Binder mutations in a minibinder against Helicobacter HypC

The target is the [NiFe] hydrogenase metallocenter assembly protein HypC from Helicobacter.

Target sequence: MCLAIPSKVVALQGNVAVLETMGVQREASLDLMDEPLEVGDFVLLHVGFVVGKIDTNEALESLKLYAEMIAKMEQDA

Starting binder: SRLRRSAIEFLVEGDDEEFERKKERLREKVKNEGFDAAIDAVVEEASDSPEVRMRVAALGMYLIQMAMRLGGPEMAEKVKEKFLEKFSKKMQ

Predicted starting complex, target first:
Amino acid sequence: MCLAIPSKVVALQGNVAVLETMGVQREASLDLMDEPLEVGDFVLLHVGFVVGKIDTNEALESLKLYAEMIAKMEQDA
Amino acid sequence: SRLRRSAIEFLVEGDDEEFERKKERLREKVKNEGFDAAIDAVVEEASDSPEVRMRVAALGMYLIQMAMRLGGPEMAEKVKEKFLEKFSKKMQ
Repeated sequence: MCLAIPSKVVALQGNVAVLETMGVQREASLDLMDEPLEVGDFVLLHVGFVVGKIDTNEALESLKLYAEMIAKMEQDA
Repeated sequence: SRLRRSAIEFLVEGDDEEFERKKERLREKVKNEGFDAAIDAVVEEASDSPEVRMRVAALGMYLIQMAMRLGGPEMAEKVKEKFLEKFSKKMQ
């Protein structure tokens, strides 16, 4: 098990998606996907590959909690 | 933010063998002793070293992820709040 944080599709270019995770962008291969993606979808990433879609509401709830935790830890620094 | 960026990149890469072993031990601790014990174990590692803060943040996100899977958003929020409370006390 490697990636549990949802990533948002911000661009699609051939077999590559540009993903954003809490402000950090990276590229991932769509070679393992068997369904189409759209900009704005949330996906799970595994070792440089997109491996599935995740429900938008579930993704947003998780990301909110992560962002709140990080922001609070930065205040306490 | 540097902590946010560093912790996200570290967790997303998933290629640090020592960190993966820490995640396995933490998963077992949640299973055997519950979230409170797991939170204590992660917070005990905290220091004002930037590298350590990044790893502790990454483990905190991992705990929230486990809580989301095991008990949904309500459990995940409780784990987040407990983690932050204990982290704040440790860093005083």

All structures and binding outcomes here are computed from modelled interfaces, not measured.

Design 1. Changing binder Val12 to Met, Arg53 to Leu, Ala76 to Tyr and Lys80 to Tyr is computed to be strongly unfavorable. Originally, Val12 rests against target Arg26 and Leu45, Arg53 hydrogen-bonds to the target's Met73 backbone, and Lys80 forms a salt bridge with target Glu68. Losing those polar links may contribute, but the variant has no reliable pose to inspect.

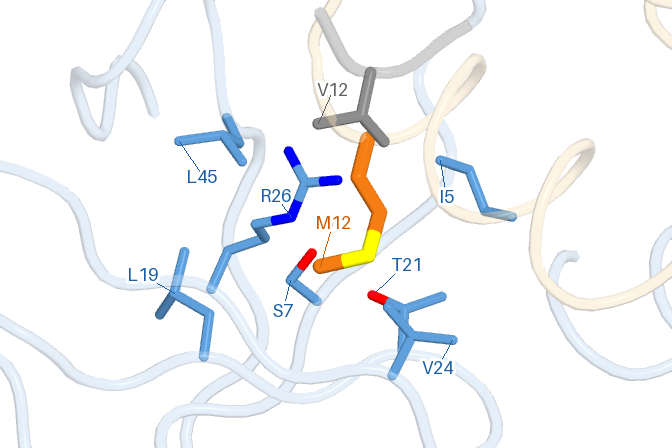
Val12 to Met near target Arg26 and Leu45, with the old side chain gray, the new one orange and target residues blue. Here and below, any dashes link polar atoms that lie close in one sampled model; the text counts only contacts that most of the models share.

Design 2. Ile64 to Trp and Gln65 to Phe, in binder helix 4, are computed to be neutral. The pose shifts: Trp64 trades target Tyr66 and Met69 for Glu58, Glu61 and Ser62, while Phe65 leaves target Ala4 for neighbors including Pro6 and Ile54. Helix 1 loses packing around target Met22, possibly offsetting the gains. The start remains the incumbent.

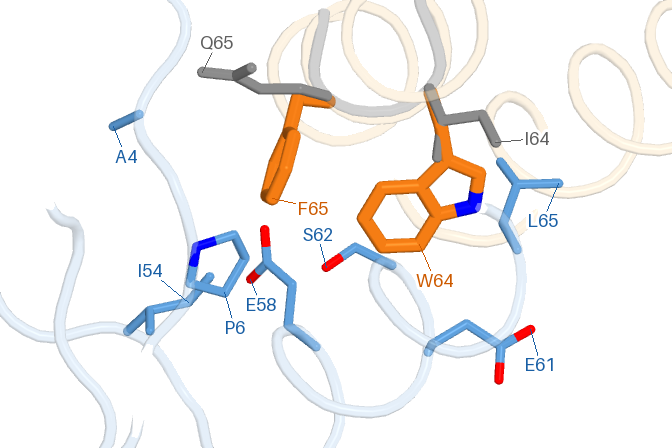
Ile64 to Trp and Gln65 to Phe near target Pro6, Ile54 and Glu61, with the old binder overlaid on the new pose.

Design 3. In binder helix 5, Leu84 to Phe with Phe87 to Tyr is computed to be unfavorable. Leu84 normally lies against target Met69 and Lys72, and Phe87 against target Met73. This methionine-rich surface may resist extra bulk or a hydroxyl, though the variant's placement is uncertain.

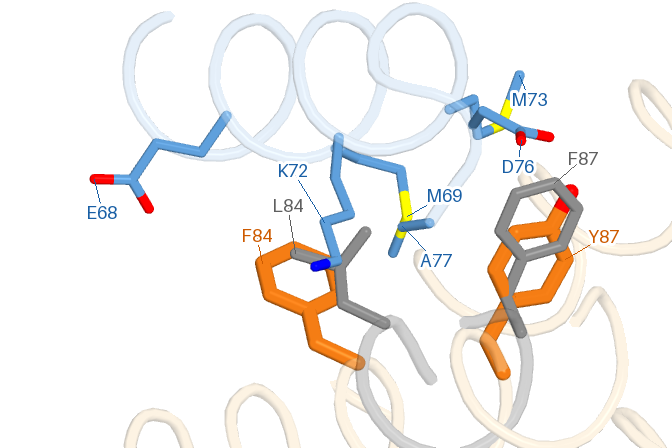
Leu84 to Phe and Phe87 to Tyr beside target Met69, Lys72 and Met73.

Design 4. Val12 to Thr, in binder helix 1, makes essentially no computed difference and is not kept. The similarly sized threonine swaps packing against target Arg26 and Leu45 for contact with target Ile5 and a hydrogen bond to that arginine, apparently an even trade.

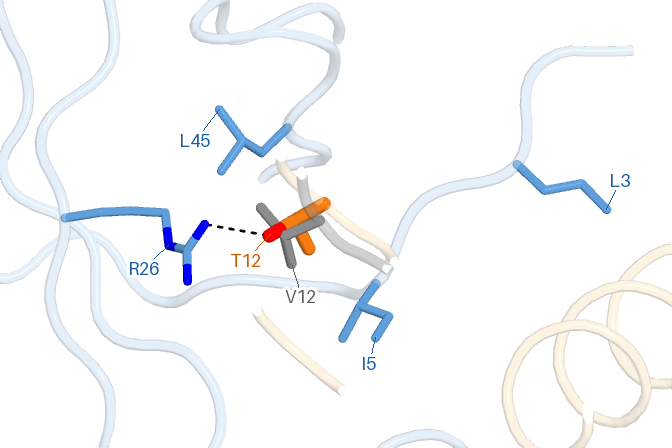
Val12 to Thr among target Ile5, Arg26 and Leu45.

Design 5. Ala57 to Phe plus Ile64 to Ala, in binder helix 4, is computed to be unfavorable. Phe57 keeps target Met73 and adds Met69 and Ile70, but Ala64 no longer reaches target Tyr66. Binder Arg53 and Phe83 also lose their hold on target Met73, so the ring may displace useful neighbors.

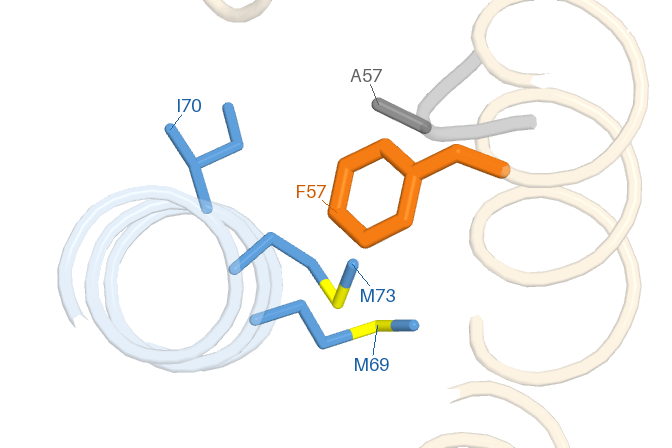
Ala57 to Phe against target Met69, Ile70 and Met73.

Design 6. Together, binder Ile8 to Asn, Glu13 to Gln, Glu77 to Met and Leu84 to Glu are computed to be highly unfavorable. No dependable pose emerges. Plausible costs are the loss of Glu13's charge pairing with target Arg26, and polar groups where Ile8 meets target Thr21 and Met22 and Leu84 meets target Met69.

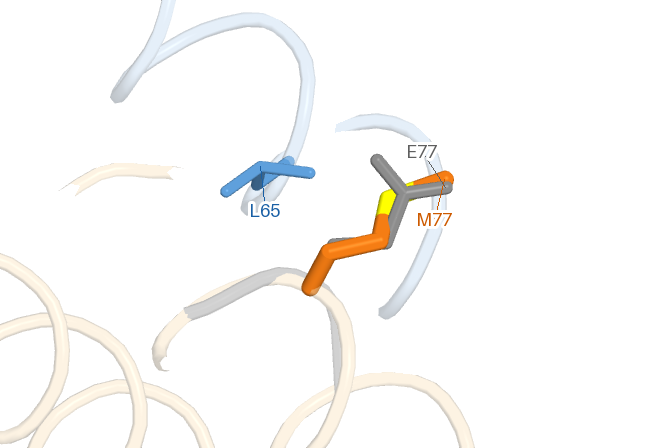
Glu77 to Met near target Leu65, overlaid on the incumbent's pose.

Design 7. The combination of binder Leu3 to Val, Ile8 to Met, Met61 to His and Phe87 to Thr is computed to be unfavorable. Met61 sits among target Ile5, Tyr66, Met69 and Ile70, a greasy patch that probably suits histidine poorly. Binder positions 3 and 87 also shrink beside target Met73. Without a trustworthy pose, the cause stays open.

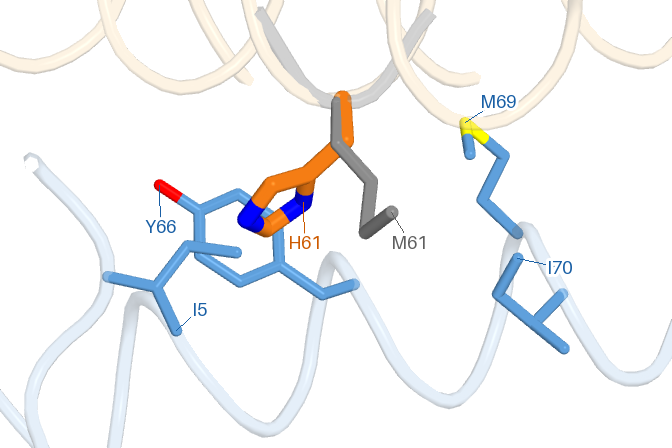
Met61 to His near target Ile5, Tyr66, Met69 and Ile70, overlaid on the incumbent's pose.

Design 8. With binder Ile8 to Ala, Arg53 to Gln, Ala76 to Leu and Phe83 to Met, the computed effect is strongly unfavorable. The new contacts are uncertain, but trimming Ile8 beside target Met22 and removing Phe83's ring from target Met69 and Met73 could weaken separate hydrophobic patches at once.

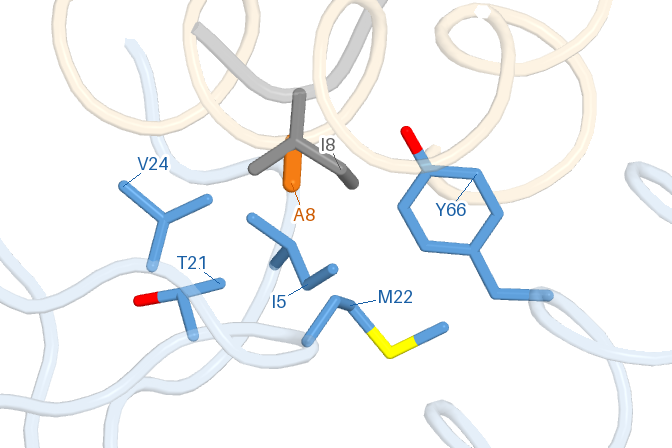
Ile8 to Ala near target Thr21, Met22 and Val24.

Design 9. Binder Leu11 to Arg and Gly60 to Tyr are computed to be very unfavorable. Leu11 leans on target Ile5, while Gly60 only grazes target Met69. A charge in a nonpolar spot or a ring in a tight gap could be responsible, though no convincing pose is available.

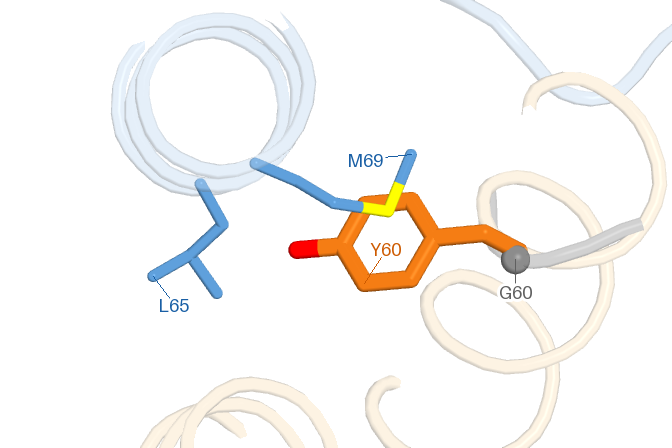
Gly60 to Tyr near target Leu65 and Met69, overlaid on the incumbent's pose.

Design 10. Leu11 to Val, in binder helix 1, is computed to be strongly favorable and gives a new incumbent. Both side chains touch target Ile5, but the shorter one may let the helix seat better. Binder Arg2 gains a backbone hydrogen bond to target Glu74, and binder Leu3 and Val12 reach target Ile70 and Thr21, respectively, although binder Met61 loses target Met69.

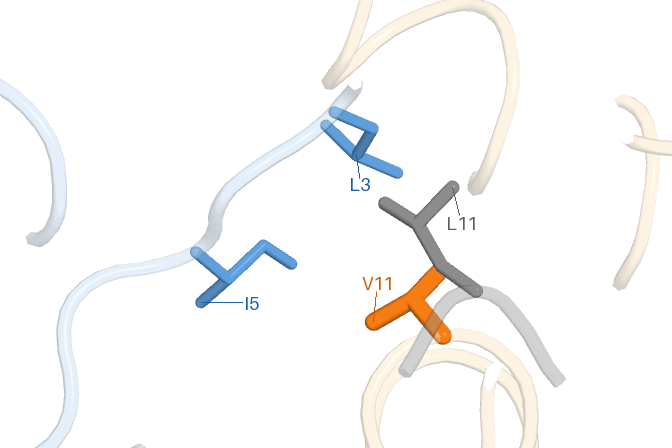
Leu11 to Val beside target Leu3 and Ile5.

Design 11. Glu77 to Asn with Lys80 to Ala, in binder helix 5, is computed to be unfavorable. Asn77 removes a negative charge near target Glu68 and contacts target Leu65. Ala80, however, gives up both the salt bridge to that glutamate and packing against that leucine, which likely outweighs the relief.

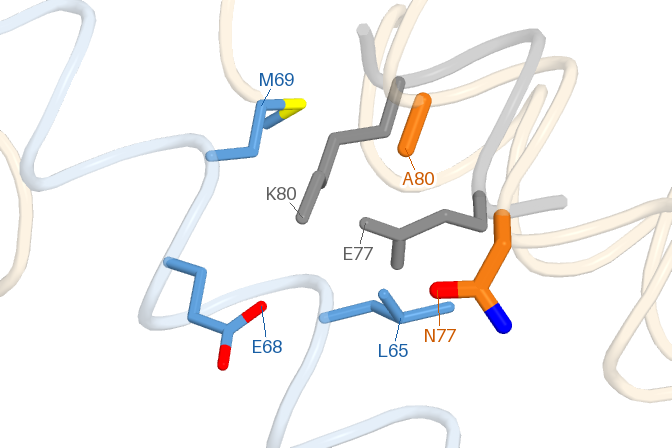
Glu77 to Asn and Lys80 to Ala near target Leu65 and Glu68.

Design 12. Combining binder Ile8 to Ser, Glu13 to Gln, Met68 to Leu and Leu84 to Gln is computed to be highly unfavorable. As in design 6, hydrophobic positions 8 and 84 turn polar and the charge facing target Arg26 disappears. The complex cannot be placed reliably, and no single mutation can be blamed.

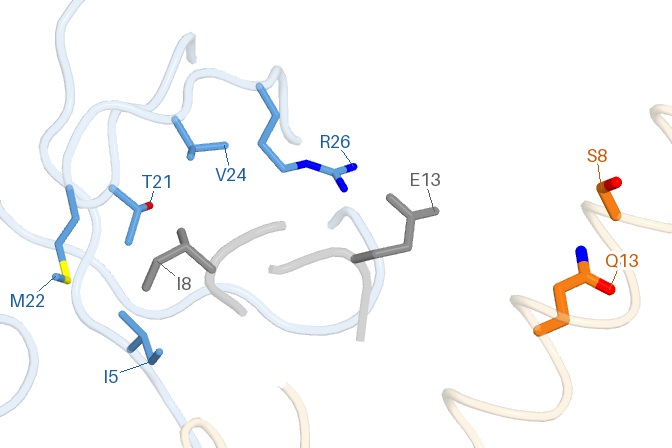
Ile8 to Ser and Glu13 to Gln near target Met22 and Arg26, overlaid on the incumbent's pose.

Design 13. For binder Arg2 to His and Tyr62 to Leu, the computed result is unfavorable. His2 only brushes target Glu74, losing the backbone hydrogen bond. Leu62 still meets target Leu3, though perhaps less fully than the broad ring does.

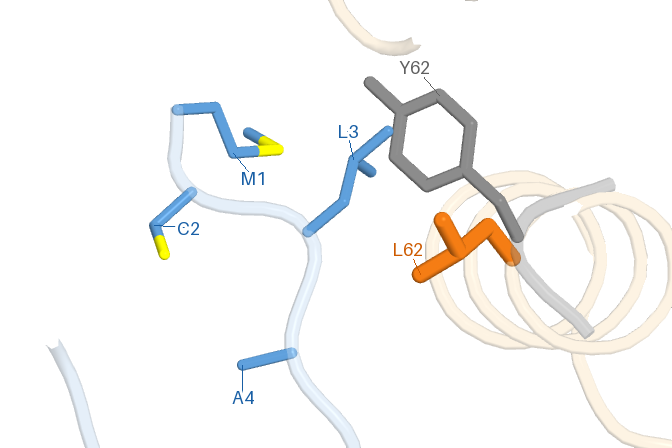
Tyr62 to Leu beside target Met1, Cys2 and Leu3.

Design 14. Asp15 to Met, in a binder loop, and Lys23 to Glu, in helix 2, are computed to be favorable, and both carry forward. Met15 reaches target Leu3, whereas aspartate has no lasting contact. Glu23 replaces lysine's packing on that leucine with a hydrogen bond to its backbone and touches target Cys2. Binder Phe19 and Met61 also close around the leucine, suggesting a better grip on the target's N-terminus.

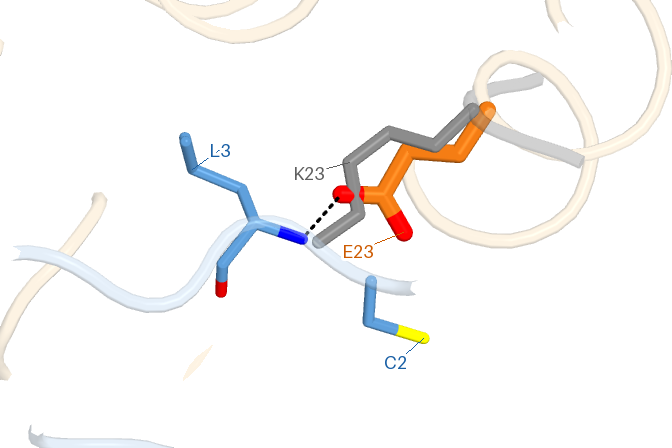
Lys23 to Glu beside target Cys2 and Leu3.

Design 15. Binder Ala7 to Val, Val12 to Thr, Glu20 to Phe and Gly60 to Ala are computed to be favorable and join the incumbent. Val7, Phe20 and Ala60 engage target Ile70, His46 and Met69, respectively, where their predecessors make little or no contact. Thr12 retains valine's packing and hydrogen-bonds to target Arg26. The added nonpolar surface may outweigh contacts lost by binder Glu9, Met61 and Ile64, but credit belongs to the set.

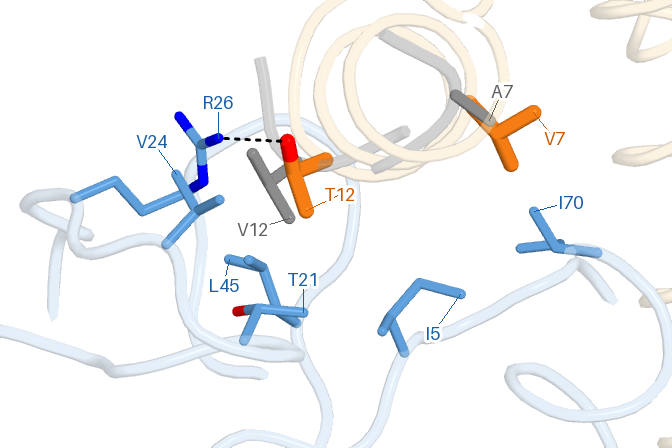
Val12 to Thr and Ala7 to Val with target Arg26, Leu45 and Ile70.

Design 16. Ser1 to Ala, at the binder's N-terminus, is computed to be neutral and is not kept. A glancing contact with target Glu74 becomes a backbone hydrogen bond, which may be worth little at an exposed chain end.

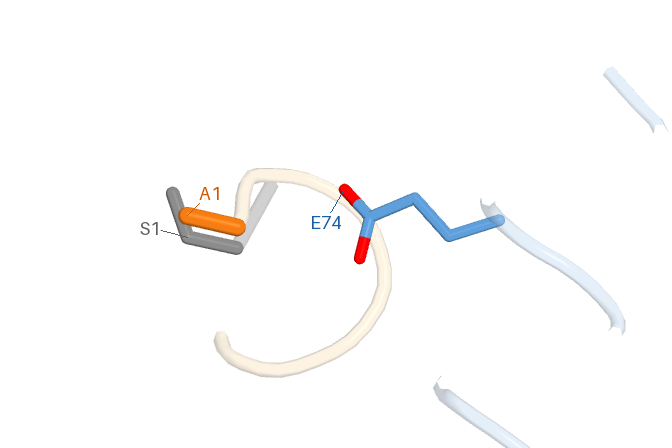
Ser1 to Ala near target Glu74.

The best overall is design 15, predicted to be far more favorable than the start: SRLRRSVIEFVTEGMDEEFFRKEERLREKVKNEGFDAAIDAVVEEASDSPEVRMRVAALAMYLIQMAMRLGGPEMAEKVKEKFLEKFSKKMQ

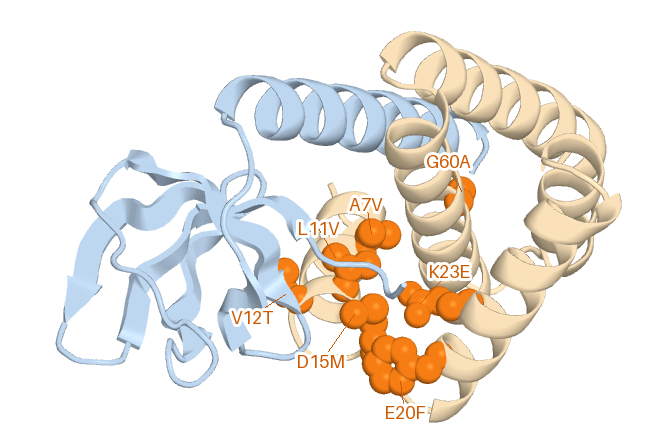
The final complex, with the target pale blue, the binder pale orange and side chains changed from the start as orange spheres.

The predictions favor closely fitted hydrophobic coverage of the target helix bearing Leu65, Tyr66, Met69, Ile70 and Met73. The binder supplies larger side chains at Leu3, Met61, Ile64, Phe83, Leu84 and Phe87, and small ones at Val7, Ala57 and Ala60. Beside target Ile5, valine over leucine at binder position 11 is the clearest single preference. Binder Ile8 covers target Met22 and Val24, while binder position 12 accepts valine or threonine.

They also favor enclosing target Leu3 with binder Met15, Phe19 and Tyr62, while binder Glu23, Arg27 and Gln65 hydrogen-bond to the target's N-terminal backbone. The preferred designs keep the salt bridges from binder Glu13 and Lys80 to target Arg26 and Glu68. Removing those charges, making hydrophobic contacts polar and putting large rings at binder positions 57 or 60 all look best avoided, although that evidence comes from combined mutations.